The surface covered on this HEPN domain-containing protein from Kingella is a patch of helices and connecting loops, rich in aromatic and aliphatic side chains, with histidines and aspartates among them. The binder is a nanobody. Every binding effect described here, like every structure, comes from prediction and has not been measured.

The target sequence is: MAAMNARDFLDYAQKQTGQSEAADRSAASRAYYAVYHACLDYAMVQGFDFSPFLHGGYHSQLIRFYTEHGNRQYRAIGKTLKQMRDCRVMADYALEAPFPVARAHNQIRQAVALLGTLEKLAAG

The starting nanobody is: QVQLQESGGGLVQAGGSLRLSCVASGRTISGYFMVWFRQAPGKERKFVAAIRGERTGYAESVKGRFTISRDNAKNTVHLQMNSLKPEDTAVYYCHSYDYGLDQDYWGKGTQVTVSS

Here is the predicted structure of the unmutated complex.
Amino acid sequence: MAAMNARDFLDYAQKQTGQSEAADRSAASRAYYAVYHACLDYAMVQGFDFSPFLHGGYHSQLIRFYTEHGNRQYRAIGKTLKQMRDCRVMADYALEAPFPVARAHNQIRQAVALLGTLEKLAAG
Amino acid sequence: QVQLQESGGGLVQAGGSLRLSCVASGRTISGYFMVWFRQAPGKERKFVAAIRGERTGYAESVKGRFTISRDNAKNTVHLQMNSLKPEDTAVYYCHSYDYGLDQDYWGKGTQVTVSS
């Protein structure tokens, strides 16, 4: 829902893990999108020039904004976001591959850590 | 599936104002990343302004003069353009991206011409 924050979304996703592989894959995918939205919002506030988005590849372009930034905390965010995007691709599209619950748990842990980093950046 | 339609362009004297609208159909715009781009003659399309939820972002060249907003009830995004300059002359495009579907949507554009 539009009023739900990223942390609430992650709490819900965590509660769904372990119920089925479909639930685990959904949790991993939802965790990525919660963090993606948070990263996009932060980039908007920082005045990111979205002209590169004209060429498609929104996920890659947002990741590059962070990974190519001079600030090391931005680069750490970008690295984590890329790893999480790769996990989301597996969760959404690699339906014949195994998806252990530990992968969903790791994805959510990474999401929480990344949100914490964004919160520190916004505060300082 | 999603269609975007811009309106509100026209000819205006420098210093004047225009309000652009982008009406979306086929999906609500609430929570989606909505963007205005513009393309001046002979130039590449460039970012103007973006909105998602309550967050907005602006190109440096329009900060303080343009305001992006949305009306969820009318499924419409607006661009209020004040203190217009000849260099704002361009075709203005409404754009939406659905990161769940990895799908771009573009309007056909609306011409803004600012005379000196």

Numbering runs sequentially along each chain and follows no antibody scheme. At the start, the nanobody's Phe33 lies against target Leu40, Met44, Phe50, Phe53 and Tyr58. Its Arg52 pairs with target Asp41, its CDR3 meets several aromatic rings, and its framework covers target Asp49, Phe50, Ser51 and Leu54. Each round is compared with the parent sequence, meaning the best design so far.

What happens with F33Y in CDR1 and I51V in CDR2? Predicted affinity falls sharply. The variant has no reliable bound pose, so its contacts cannot be read. Tyrosine may bring a poorly satisfied hydroxyl into the greasy patch that Phe33 occupies. Binder Ile51 only grazes target Met44, but shortening it could disturb the nanobody itself, so neither substitution can be blamed alone.

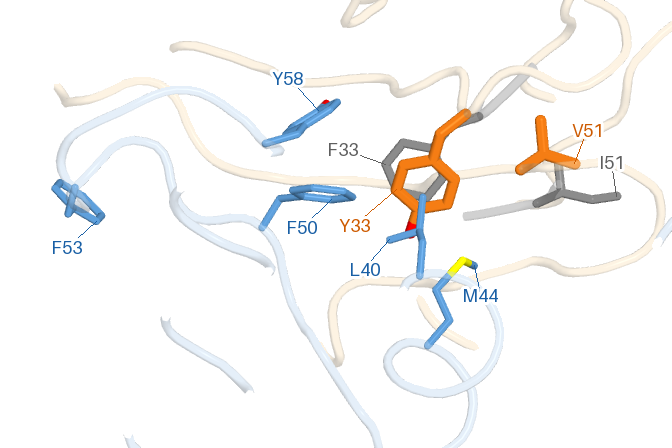
F33Y and I51V are shown with old side chains in gray, new ones in orange, and target Leu40, Met44, Phe50, Phe53 and Tyr58 in blue. In every panel, a dashed line is a polar contact in that particular model; the discussion ignores those that don't recur across predictions.

How about F33V together with R52Y in CDR2? This pair underperforms badly in silico, with no dependable placement on the target. Valine lacks the reach of the Phe33 ring, and tyrosine cannot reproduce the salt bridge from Arg52 to target Asp41. Either loss could matter.

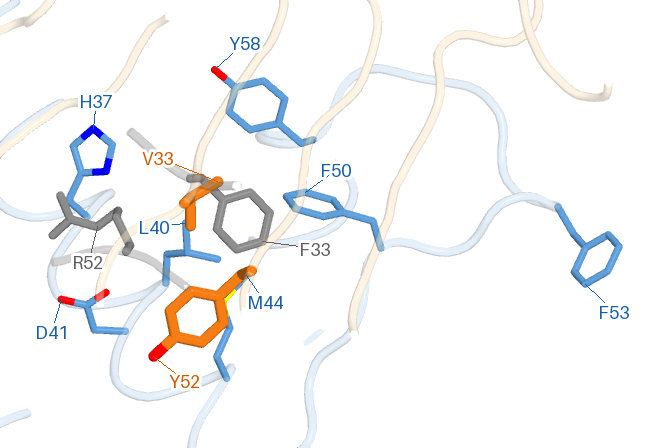
F33V and R52Y appear with target His37, Asp41, Met44 and Phe50.

And if F33Y is paired with R52A? The combination is predicted to impair binding severely, and the pose is again uncertain. Alanine has neither the charge that arginine offers target Asp41 nor the length it lays against His37, though its effect cannot be separated from that of the added hydroxyl.

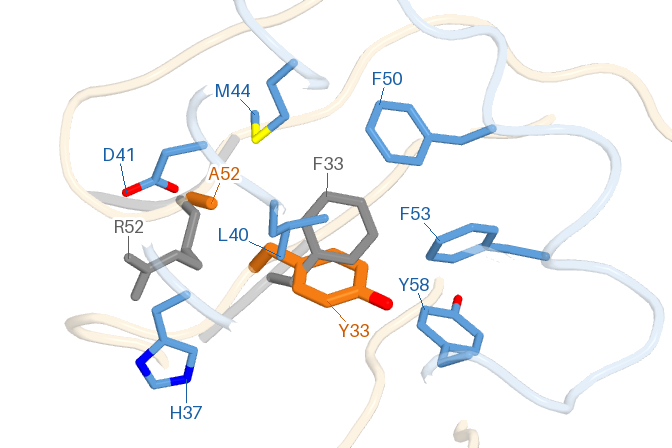
F33Y and R52A are laid onto the parent's pose near target His37, Leu40, Asp41 and Phe50.

What does R52D do by itself? It is predicted to diminish binding greatly. No trustworthy complex emerges, but the chemistry suggests a reason: a long, positive partner for target Asp41 becomes a short, negative neighbor, plausibly turning attraction into repulsion.

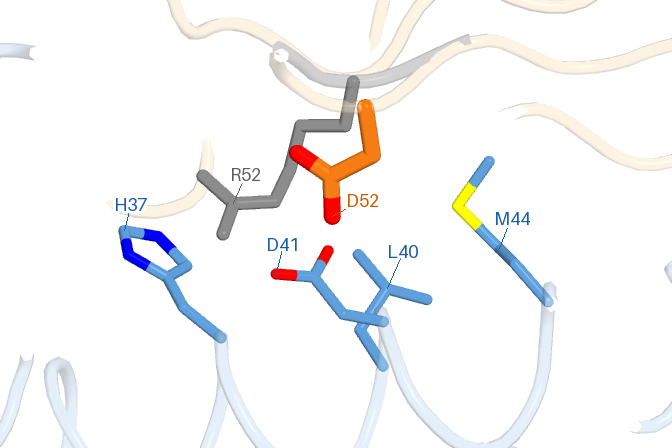
R52D is overlaid on the parent's pose beside target His37, Leu40, Asp41 and Met44.

Moving to CDR3, what follows from Y97I? Predicted affinity stays about the same, and the parent sequence is kept. Where Tyr97 rests on target Tyr58, isoleucine touches both Tyr58 and Phe53. The pose shifts, and binder Phe33 loses those two rings while binder Ala50 gains target Met44. The packing seems to be redistributed with little net effect.

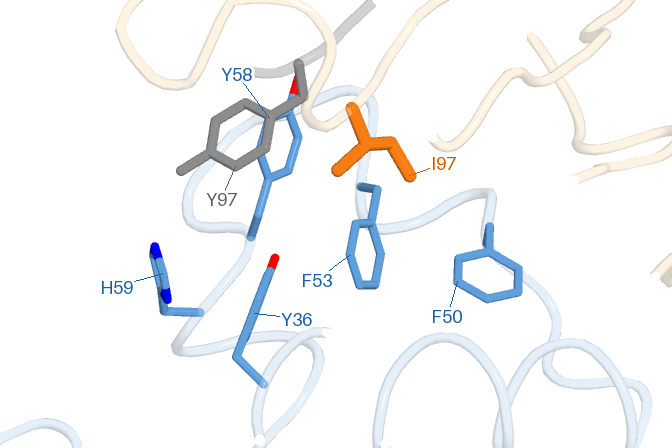
Y97I is shown among target Tyr36, Phe50, Phe53, Tyr58 and His59.

What comes of T56S in CDR2 with L101R in CDR3? Predicted affinity falls steeply, and no convincing pose is found. Binder Thr56 merely brushes target Met44, and binder Leu101 has no consistent partner on the target, so the contacts do not explain this result.

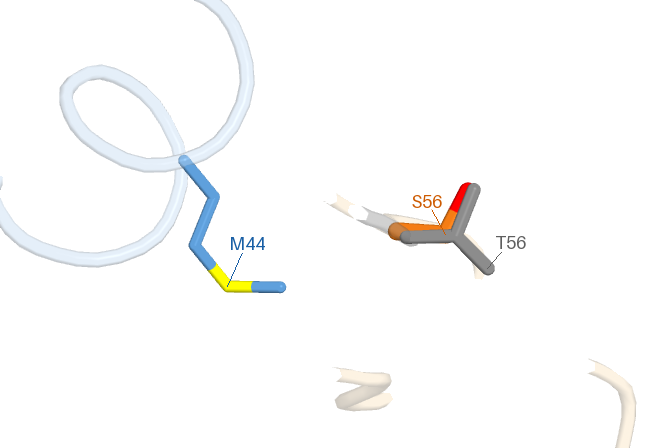
T56S is seen next to target Met44.

Back at position 97, how does Y97R fare? It performs about level in silico and is not adopted. Arginine keeps the packing against target Tyr58 and adds a hydrogen bond to it, but binder His95 loses its own bond to that residue. Binder Phe33 trades target Phe53 and Tyr58 for Asp41, and binder Ala50 picks up target Met44 and Phe50. These changes may roughly cancel.

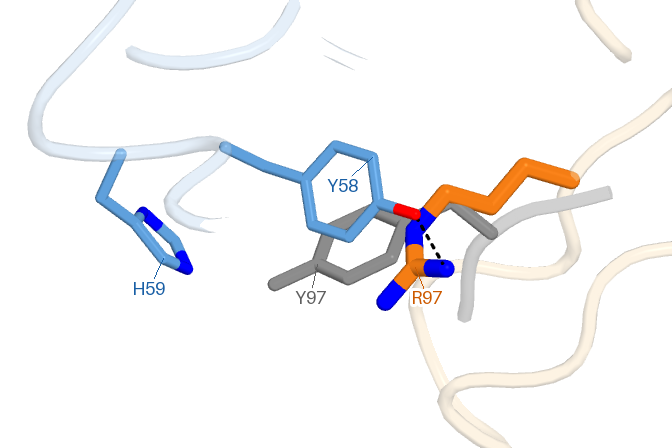
Y97R appears beside target Tyr58 and His59.

What should we expect of Y99N, further along CDR3? It is predicted to impair binding severely, leaving the pose unresolved. In the parent sequence, Tyr99 nestles against target Tyr33, Tyr36 and His37. A small, polar amide probably cannot supply the broad face that these rings favor.

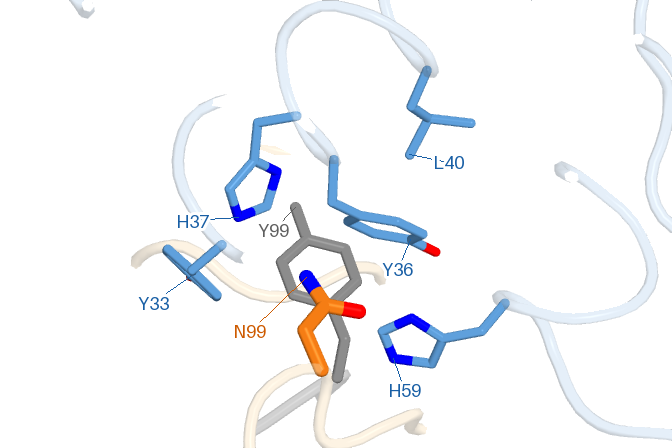
Y99N is drawn with target Tyr33, Tyr36, His37, Leu40 and His59.

Suppose CDR3 takes Y99F and D104W together: what then? Predicted affinity rises, and this variant becomes the parent sequence. Phe99 keeps target Tyr36 and His37, gives up Tyr33, and gains Leu40 and Tyr58. Where Asp104 hardly reaches target Tyr58, tryptophan lies against both it and Gly56. More nonpolar packing may be the reason, but this round cannot divide the credit.

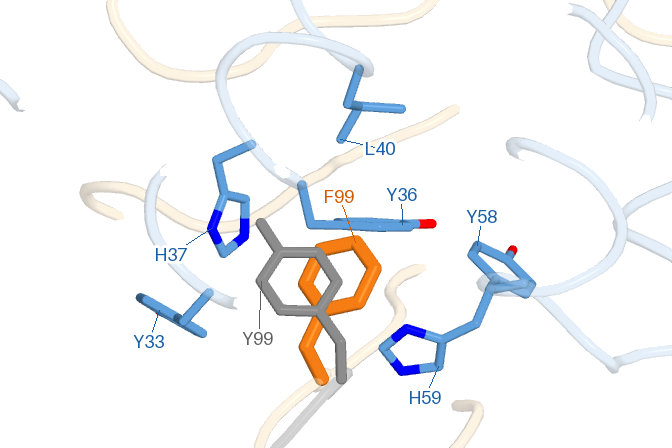
Y99F is shown amid target Tyr33, Tyr36, His37, Leu40 and Tyr58.

How do F33L and R52K fare on this background? The pair underperforms in silico. Phe33 now touches target Leu40, Met44, Phe50 and Tyr58, of which leucine keeps only Phe50, a ring that binder Val35 and Ala50 also come to meet. Lysine preserves the salt bridge to target Asp41 and the packing on His37, adding a hydrogen bond to His37 and contact with Leu40 and Met44. The lost ring is a plausible cost, though lysine may contribute too.

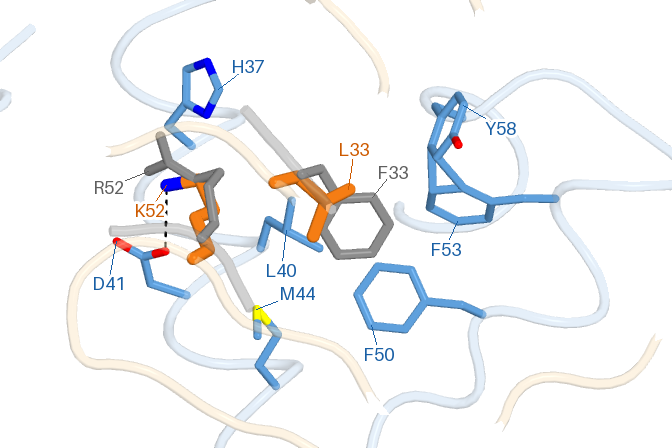
F33L and R52K appear with target His37, Leu40, Asp41, Met44 and Phe50.

What is the effect of R55K in CDR2 with W104G in CDR3? Together they are predicted to boost binding, and both are carried forward. Lys55 keeps arginine's contact with target Asp41 and adds Val45, while glycine surrenders nearly all of tryptophan's packing. Binder Tyr97 gains a hydrogen bond to target His59, although binder Phe33 leaves target Tyr58 and binder Phe37 leaves target Leu54. Lysine may fit better, or glycine may let CDR3 settle differently. Either way, a large ring at position 104 appears dispensable.

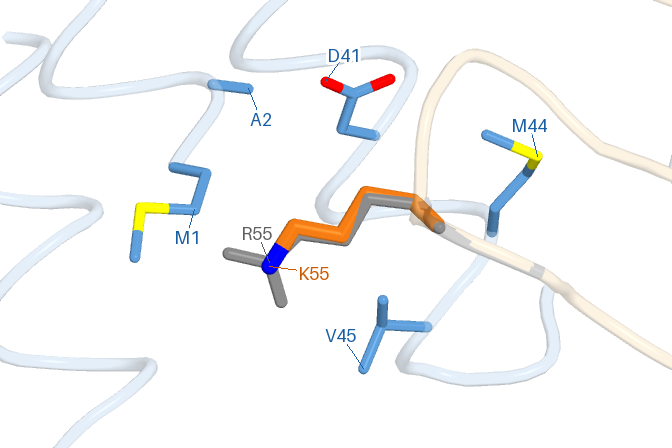
R55K is shown near target Asp41, Met44 and Val45.

Where do G57R in CDR2 and F99M in CDR3 take the design? Predicted affinity falls a long way. Gly57 only skims target Met44, whereas arginine rests on Met44 and Gly47 and hydrogen-bonds to the Gly47 backbone. Methionine keeps target Tyr36 and His37 and adds Leu40, but loses the Tyr32, Tyr33 and His59 contacts that Phe99 makes in this parent sequence. Binder Phe47 also loses its packing and backbone hydrogen bond with target Ser51, and binder Phe33 loses target Phe53. Either substitution could be responsible.

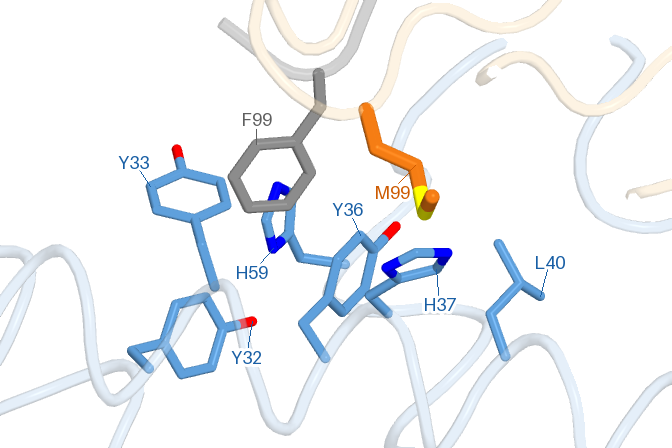
F99M is drawn among target Tyr32, Tyr33, Tyr36, His37 and His59.

What does R52K do alone? It is predicted to diminish binding. Lysine again keeps the salt bridge to target Asp41, hydrogen-bonds to His37 and reaches Leu40 and Met44. Binder Phe33 and Phe99 gain target Tyr58 and Leu40, respectively, but binder Tyr97 loses its bond to target His59, and binder Ala50 and Phe99 part from target Met44 and Tyr32. Charge alone seems insufficient, and arginine's longer, flat-tipped shape may better support the surrounding interface.

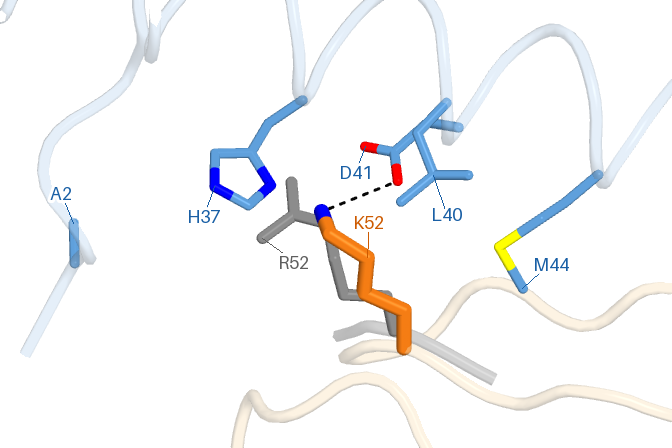
R52K appears beside target His37, Leu40, Asp41 and Met44.

And G100D in CDR3? This substitution outperforms the parent sequence in silico and is kept. Glycine has no lasting target contact, while aspartate forms a salt bridge with target Arg88. Nearby, binder Tyr97 switches its hydrogen bond from target His59 to Tyr36, binder Phe99 gains a backbone hydrogen bond to target His59, and binder Asp102 meets target Gly57. The new charge pair probably helps anchor the loop.

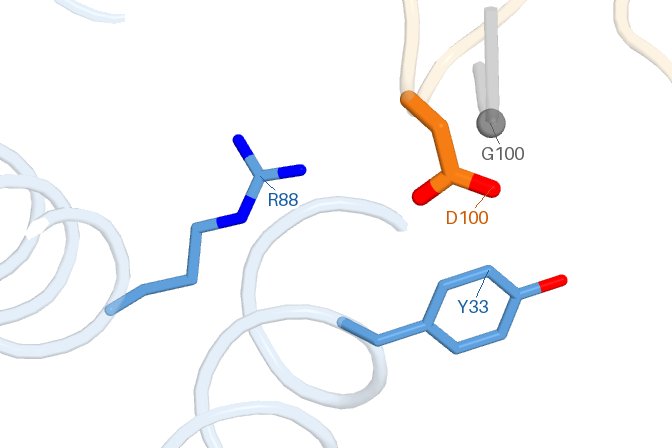
G100D is shown with target Tyr33 and Arg88.

How does the interface respond to A50F in CDR2? Predicted affinity falls drastically, and the variant cannot be placed reliably. Alanine's methyl group already sits against target Met44, so there may be no room for a phenyl ring.

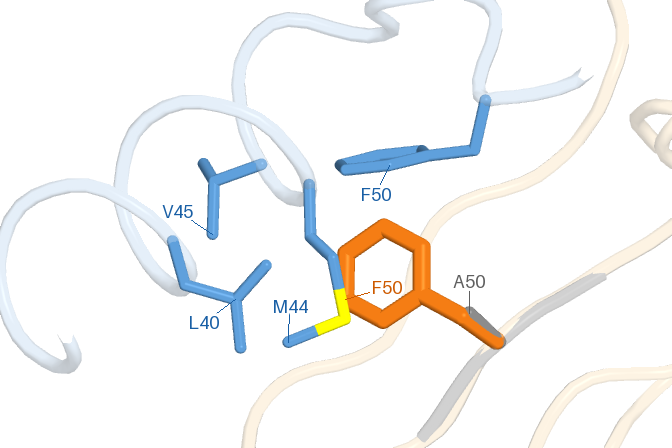
A50F is laid onto the parent's pose near target Leu40, Met44, Val45 and Phe50.

What happens with G57R on its own? It underperforms by a wide margin in silico. Arginine turns glycine's glancing contact with target Met44 into packing, binder Val35 and Phe37 gain target Phe50, and binder Lys55 forms a salt bridge with target Asp41. Yet binder Phe37 and Phe47 both come away from target Ser51, and the Phe47 backbone hydrogen bond is lost. That bond disappears in both rounds containing G57R, suggesting that bulk here unseats the framework.

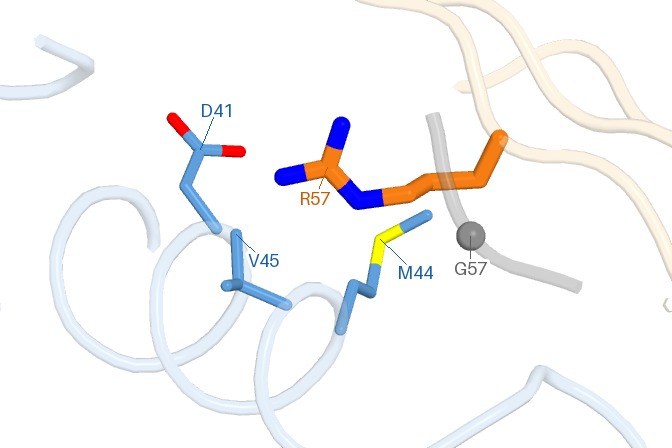
G57R is seen with target Asp41, Met44 and Val45.

The best design overall carries R55K, Y99F, G100D and D104G. It far outperforms the starting nanobody in silico, and its interface is predicted with confidence.

Its sequence is: QVQLQESGGGLVQAGGSLRLSCVASGRTISGYFMVWFRQAPGKERKFVAAIRGEKTGYAESVKGRFTISRDNAKNTVHLQMNSLKPEDTAVYYCHSYDFDLDQGYWGKGTQVTVSS

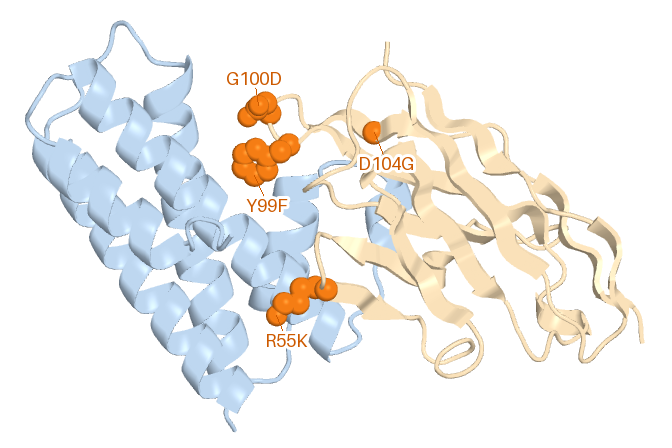
The final complex is shown with the target in pale blue, the binder in pale orange, and the side chains that differ from the start as orange spheres.

So what does this target want from a binder? The predictions favor a nonpolar center flanked by matched charges. Binder Phe33 covers target Leu40, Met44, Phe50 and Phe53, and an aromatic ring at position 99, phenylalanine in the best design, meets the rings around target Tyr36. Arginine at 52 pairs with target Asp41 and aspartate at 100 with target Arg88, each choice backed by a single substitution. Binder His95 and Tyr97 hold target Tyr58, though position 97 accepts isoleucine or arginine in the starting background. Framework Phe37, Glu44, Arg45, Phe47 and Trp106 cover the target's stretch from Asp49 to His55. Binder Lys55 and Gly104 are favored as a pair, their separate effects unknown.

The predictions argue against replacing binder Arg52, even with lysine, and against bulky side chains at binder positions 50 and 57. Every variant that alters Phe33 or removes the ring at 99 also underperforms in silico, although Phe33 is never changed alone. New contacts seem worthwhile only when the main existing ones, including the framework's hold on target Ser51, survive.